User: Which surface does this 68-residue minibinder cover on its target, a GDSL esterase/lipase from Triticinae?

Target sequence: MQDLYMMGARKIGIINVGLSGCIPMVRAHDATGACNDGTNELAAGFNGALESFLADLAPRLPGLACSLADGFAHRQALIADPQAQGFVNATSACCGSGRLGGEARCLPTSNLCGDRDGYVYWDWVHATQRAAEMAAEAFFHDPAQFTMPLTFKQLAEK

Starting binder: GIAVVVNKDGDEVLVIILGDDFFNYEYAKVFDGKDYMVFKFDDYYYVFVDDDKIPTVTVDDDGNVTVS

This is the structural model for those sequences.
Amino acid sequence: MQDLYMMGARKIGIINVGLSGCIPMVRAHDATGACNDGTNELAAGFNGALESFLADLAPRLPGLACSLADGFAHRQALIADPQAQGFVNATSACCGSGRLGGEARCLPTSNLCGDRDGYVYWDWVHATQRAAEMAAEAFFHDPAQFTMPLTFKQLAEK
Amino acid sequence: GIAVVVNKDGDEVLVIILGDDFFNYEYAKVFDGKDYMVFKFDDYYYVFVDDDKIPTVTVDDDGNVTVS
């Protein structure tokens, strides 16, 4: 952040840490395929510290306009009702092996789902391109449901 | 990693610091043959790279994006 400011950047967007306890790799280690609450608590704790850090830093950098995008909350909402956004699978990897496709990275020999656009997760640790694009769009356009204080479009236009 | 938002003329209008694992760079390389990912929203191009340096982005008159 401060290095970009010293180089002349005055409009900076920040995306927080995602819902890392719900990736297929993590779920695959749970007997019921559940998210890991401990991992999500660590991510949420970091995101709280990040928010406090930015609230303290931004006023001390004259001319800085900064918006924080809540990728954690966006993924949480997506997984809570994936069908509302046209997803049919929010727990398993489209490409992978083992339980939930989450026991190894995507390889040429890996199992592949029939419709990657219906999956939130591409491989054991990554979102599909469709899920990533939806998050990026949610942070760019109004209303500012997942960004604070401005959407990334509003920030870009300021 | 970082992302930049450029307008239709290639002017940088916003820099974005990415959180952990937001962007699947390996997917872009494997399936698109690219070291970057681009999304278009309105007249803006949202360019993601797996690097801590701000990329150089150009946009031609047809909307083709080049990242270096």

Advisor: It covers a target strand, Lys11 to Ile15, and the helices and loops around it. The binder's second strand pairs with that strand through backbone hydrogen bonds, while aromatic side chains on its third and fourth strands lie against the target helix bearing Ala136 and Phe140. All structures and binding effects described here are computed, not measured.

User: What happens when binder asparagine 24 goes to serine and phenylalanine 31 to valine?

Advisor: The pair is computed to be favorable and becomes the current lead. In a binder loop, Asn24 touches target Trp122 and hydrogen bonds to His126, whereas Ser24 simply rests against His126. In the binder helix, Phe31 also meets target Trp122, while Val31 only grazes Arg116. These reduced contacts do not explain the gain, and neither substitution can take sole credit.

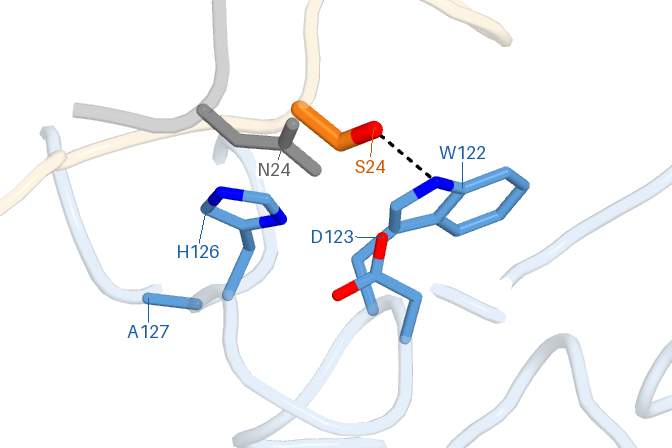
Asparagine 24 to serine near target Trp122 and His126, with the old side chain gray, the new one orange and target residues blue. Here and below, any dashes link polar atoms that lie close in one sampled model; the description keeps to bonds found in a majority of the models.

User: With those carried forward, what about aspartate 21 to alanine?

Advisor: This variant is predicted to bind much more weakly. Binder Asp21 hydrogen bonds to target His126 from the same loop. Alanine's methyl group cannot do so, and the binder has no reliable placement, suggesting that the polar side chain helps seat the loop.

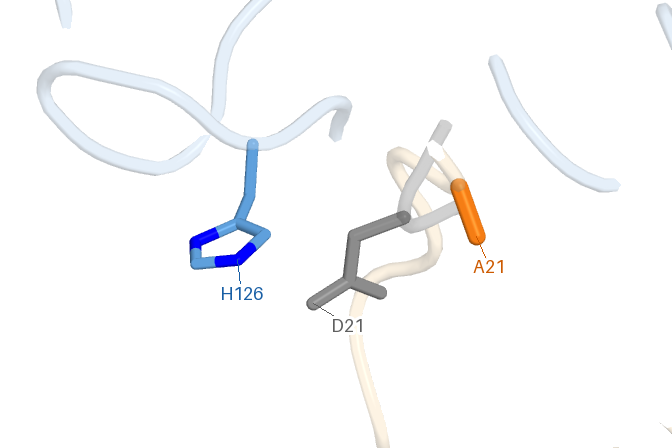
Aspartate 21 to alanine beside target His126.

User: And leucine 18 to phenylalanine with glycine 19 to leucine?

Advisor: Together they are computed to be strongly unfavorable. Binder residue 18, ending the second strand, contacts target Ile15 either way. Leu19 keeps glycine's backbone bond to Ile15 and adds contacts with target Asn16, Phe46 and Leu50. However, the strand loses contacts elsewhere, including binder Val13's hydrogen bond to target Lys11, so the added bulk may shift it out of place.

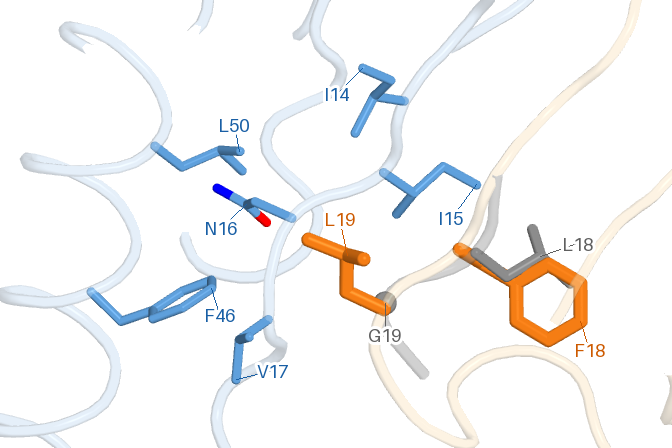
Leucine 18 to phenylalanine and glycine 19 to leucine near target Ile15, Asn16, Phe46 and Leu50.

User: How does tyrosine 44 to asparagine fare?

Advisor: It is predicted to bind far more weakly than the current lead. On the binder's fourth strand, Tyr44 lies against target Phe140 and hydrogen bonds to Glu157. With asparagine, the bound arrangement is uncertain. A short amide probably cannot replace the ring's surface and reach.

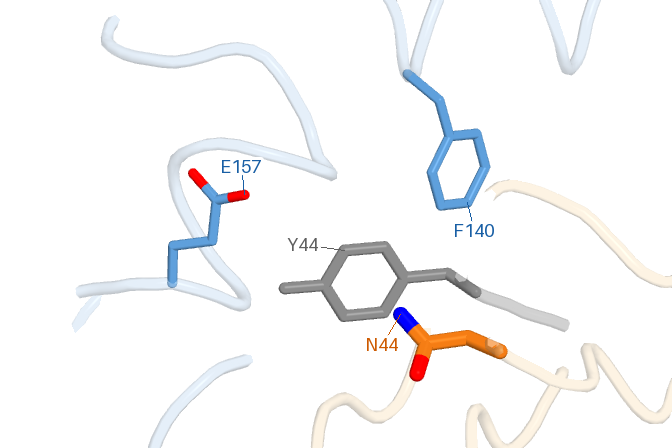
Tyrosine 44 to asparagine beside target Phe140 and Glu157.

User: What does leucine 14 to glutamine do?

Advisor: The substitution is computed to be unfavorable. From the pairing strand, Leu14 nestles among target Lys11, Ile12, Phe152, Leu155 and Ala156. Glutamine only brushes Lys11 and Gly13, and binder Val13 loses its hydrogen bond, although new contacts appear with target Leu4 and Met7. This largely nonpolar patch seems to suit leucine better than an amide.

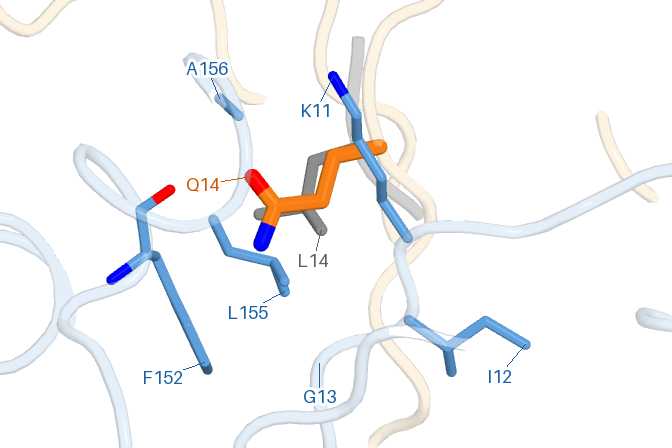
Leucine 14 to glutamine among target Lys11, Ile12, Phe152 and Leu155.

User: Suppose phenylalanine 23 goes to leucine and tyrosine 44 to arginine?

Advisor: That design is predicted to bind much more weakly, with no dependable docking position. Binder Phe23, in a loop, has no persistent target contact, so removing Tyr44 from target Phe140 and Glu157 is the likelier cause, even though arginine could in principle pair with glutamate. This trial cannot separate the two substitutions.

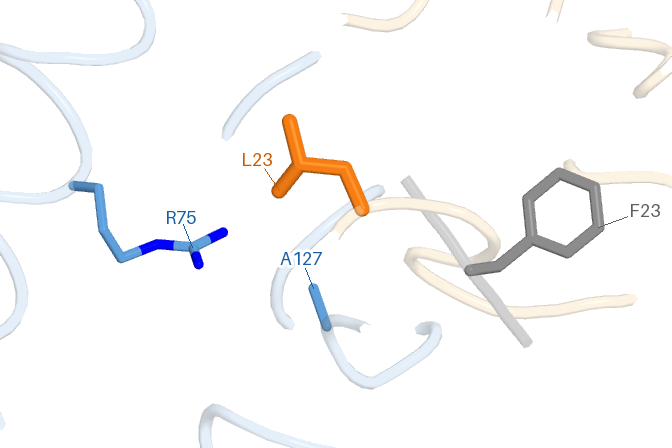
Phenylalanine 23 to leucine, overlaid on the earlier pose near target Arg75 and Ala127.

User: What about aspartate 20 to glycine?

Advisor: It is computed to be highly unfavorable. Binder Asp20 touches target Val17 and hydrogen bonds to the backbone of Gly18, while glycine makes no lasting contact. Binder Val13, Val15 and Ser24 also lose interactions, perhaps because a more flexible loop holds its neighbors less well.

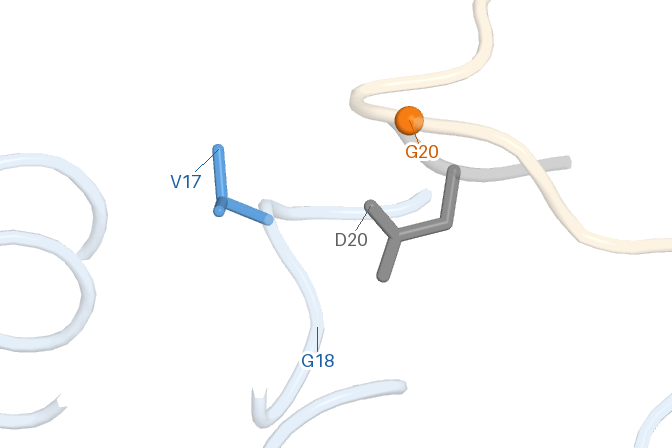
Aspartate 20 to glycine beside target Val17 and Gly18.

User: And isoleucine 54 to aspartate?

Advisor: The binder is predicted to bind far more weakly. Its loop residue Ile54 leans on target Leu4, and the aspartate variant cannot be placed with confidence. Putting a charge against that hydrophobic side chain is probably costly.

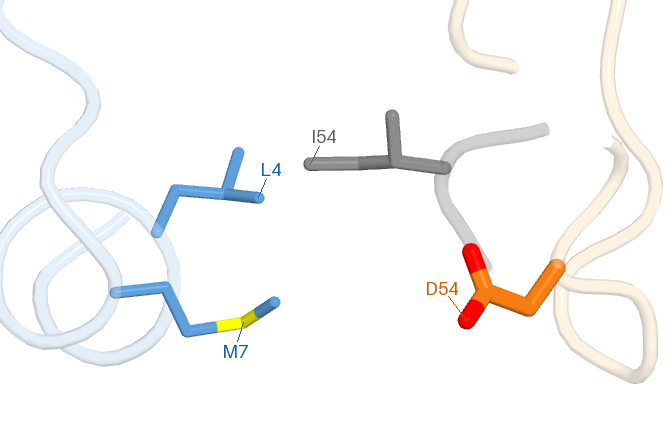
Isoleucine 54 to aspartate, overlaid on the earlier pose near target Leu4 and Met7.

User: What comes of aspartate 42 to glutamate with phenylalanine 48 to tyrosine?

Advisor: Predicted binding is essentially unchanged, so the current lead stays. In its loop, binder Glu42 retains the salt bridge to target Lys153 and trades a hydrogen bond to His141 for contact with Phe140. On the fourth strand, Tyr48 only skims target Ala136, where Phe48 sits more firmly. Preserving the negative charge may be why the pair is tolerated.

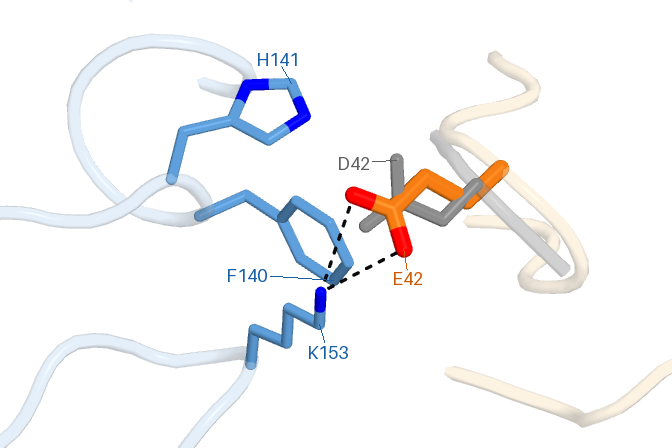
Aspartate 42 to glutamate near target Phe140, His141 and Lys153.

User: How about aspartate 20 to glutamate and aspartate 42 to tyrosine?

Advisor: This combination is computed to be very unfavorable and yields no trustworthy complex. Tyrosine cannot form the salt bridge to target Lys153, and glutamate may be too long for the site by target Val17 and Gly18. Either could be responsible.

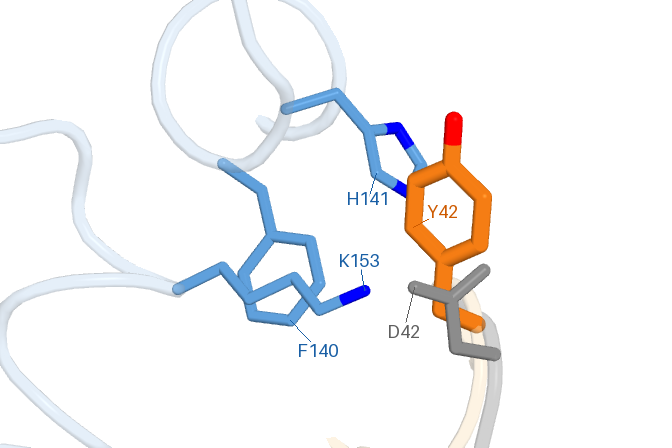
Aspartate 42 to tyrosine, overlaid on the earlier pose near target Phe140, His141 and Lys153.

User: And aspartate 20 to threonine with tyrosine 44 to phenylalanine?

Advisor: The variant is predicted to bind much more weakly, and its position is unresolved. Threonine removes the carboxylate near target Gly18, while phenylalanine lacks the hydroxyl that bonds to target Glu157. Because both change together, the hydroxyl's own value remains unknown.

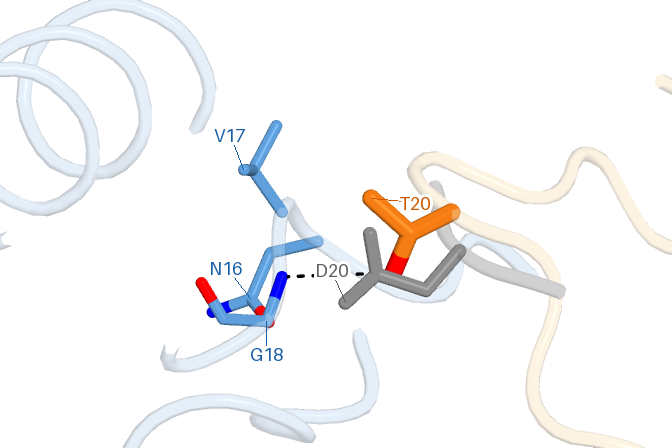
Aspartate 20 to threonine beside target Asn16, Val17 and Gly18.

User: What happens with glycine 19 to proline and aspartate 35 to proline?

Advisor: This design is predicted to bind more tightly and becomes the current lead. Binder Pro19 gives up glycine's backbone bond to target Ile15 and instead rests on Ile15 and Asn16. Binder loop residue 35 has no stable target contact in either form. Some interactions vanish, including binder Asp20's bond to target Gly18, so that bond appears dispensable here. Proline restricts the backbone and may preshape these loops, though the share of each substitution is unknown.

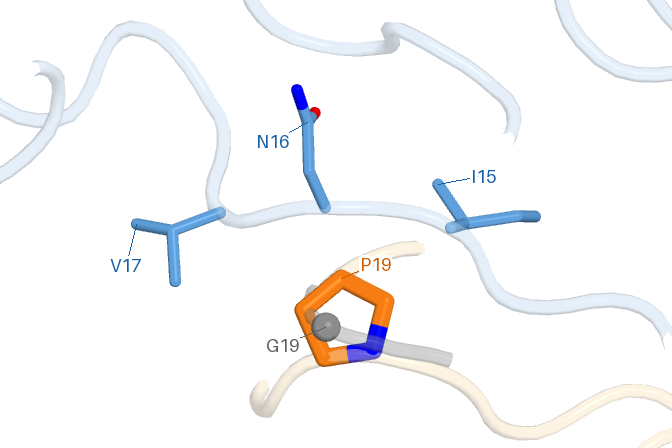
Glycine 19 to proline near target Ile15, Asn16 and Val17.

User: On that background, what about leucine 14 to tryptophan and aspartate 21 to threonine?

Advisor: The pair is computed to be unfavorable. Binder Trp14 makes backbone bonds with target Lys11 and Gly13 but loses leucine's packing against Phe152, Leu155 and Ala156. Binder Asp21, now only grazing target Val125 and His126, gives way to a threonine with a backbone bond to target Ala127. Tryptophan may be too large for leucine's niche, although threonine could also contribute.

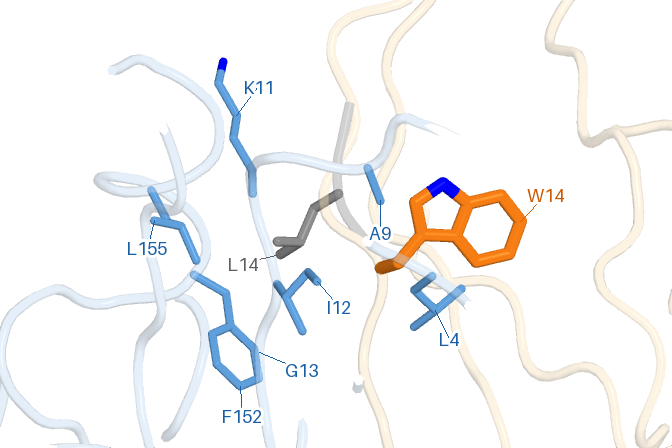
Leucine 14 to tryptophan near target Lys11, Gly13, Phe152 and Leu155.

User: How do isoleucine 17 to leucine and serine 24 to isoleucine fare?

Advisor: With both, the binder is predicted to bind more weakly. Leu17 preserves the strand pairing and contacts with target Leu4 and Ile14, but loses Met1 and Ile12. In the current lead, Ser24 hydrogen bonds to the target backbone at Ala127 and Gln129, a region Ile24 touches only lightly. Altered branching, the missing hydroxyl or both may outweigh new contacts made by binder Val15 and Tyr27.

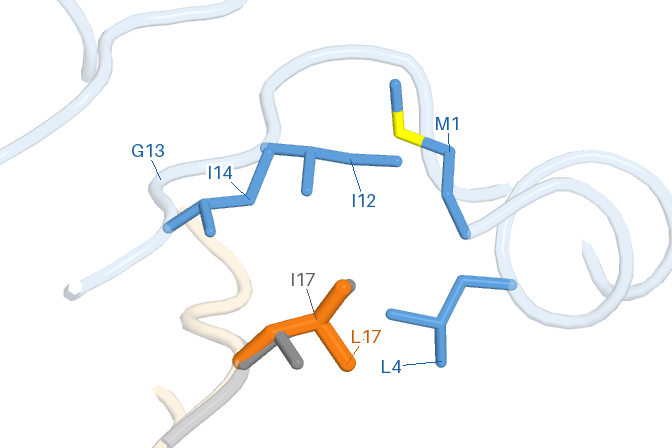
Isoleucine 17 to leucine among target Met1, Leu4, Ile12 and Ile14.

User: What about phenylalanine 22 to leucine with phenylalanine 41 to histidine?

Advisor: They are computed to be strongly unfavorable, leaving no convincing binding mode. Binder Phe22 reaches from its loop to target Ile15 and Ala135, and Phe41 on the third strand spans target Glu133, Ala136, Glu137, Phe140 and His141. Smaller or more polar replacements probably cover these surfaces less well, but their effects are not separated.

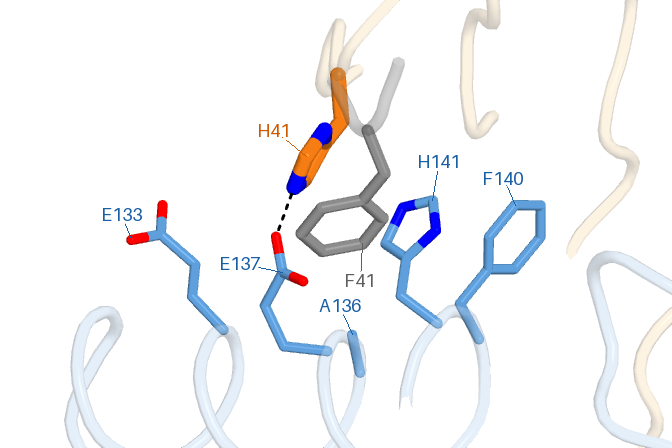
Phenylalanine 41 to histidine against target Glu133, Ala136, Glu137, Phe140 and His141.

User: And tyrosine 46 to leucine?

Advisor: This substitution is computed to be favorable and joins the current lead. On the binder's fourth strand, Tyr46 contacts target Ala136 and Phe140, while leucine keeps only Phe140. A compact nonpolar side chain may fit more easily there, though the contacts alone do not explain the gain.

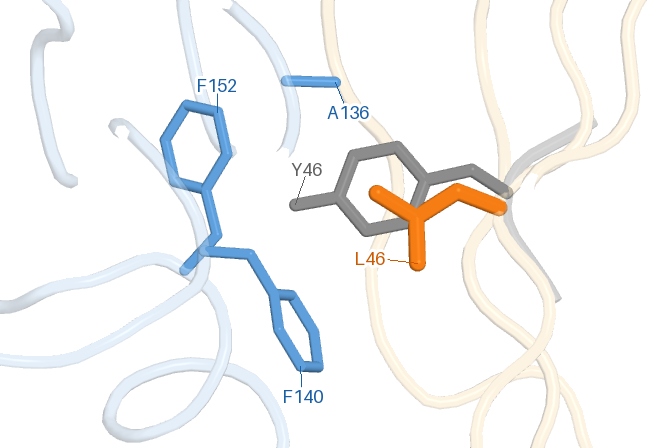
Tyrosine 46 to leucine near target Ala136, Phe140 and Phe152.

User: Which design is best overall?

Advisor: The one carrying Ser24, Val31, Pro19, Pro35 and Leu46. It is predicted to bind far more tightly than the starting binder, with a confidently modelled interface.

Final binder: GIAVVVNKDGDEVLVIILPDDFFSYEYAKVVDGKPYMVFKFDDYYLVFVDDDKIPTVTVDDDGNVTVS

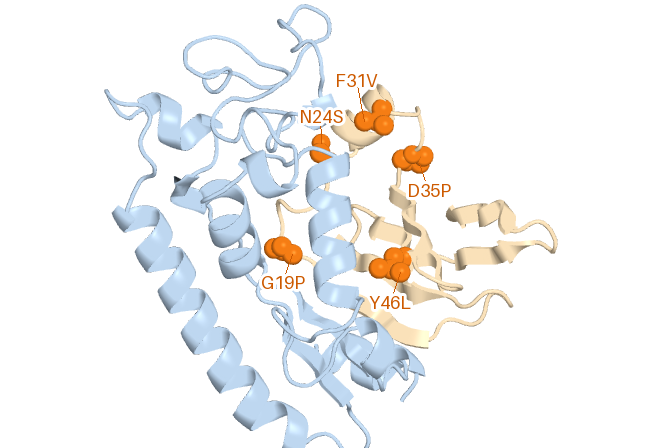
The final complex, with the target pale blue, the binder pale orange and side chains that differ from the start as orange spheres.

User: What does this target want from a binder?

Advisor: The predictions favor a strand paired with target Lys11 to Ile15 and carrying well-fitted aliphatic side chains at binder Leu14, Ile16 and Ile17, with hydrophobic Ile54 against target Leu4. Over the target helix bearing Phe140, they favor binder aromatics Phe39, Phe41 and Tyr44, the smaller Leu46, and an acid at position 42 facing target Lys153. In the loop after the pairing strand, they favor keeping Asp20 and Asp21, while Pro19 and Ser24 are each supported only as part of a pair.

They argue against a polar side chain at binder position 14, a negative charge at 54, a short amide in place of Tyr44, and trimming Asp20 or Asp21. Less directly, the paired trials caution against extra bulk at 14, 18 and 19, and against losing the acid at 42.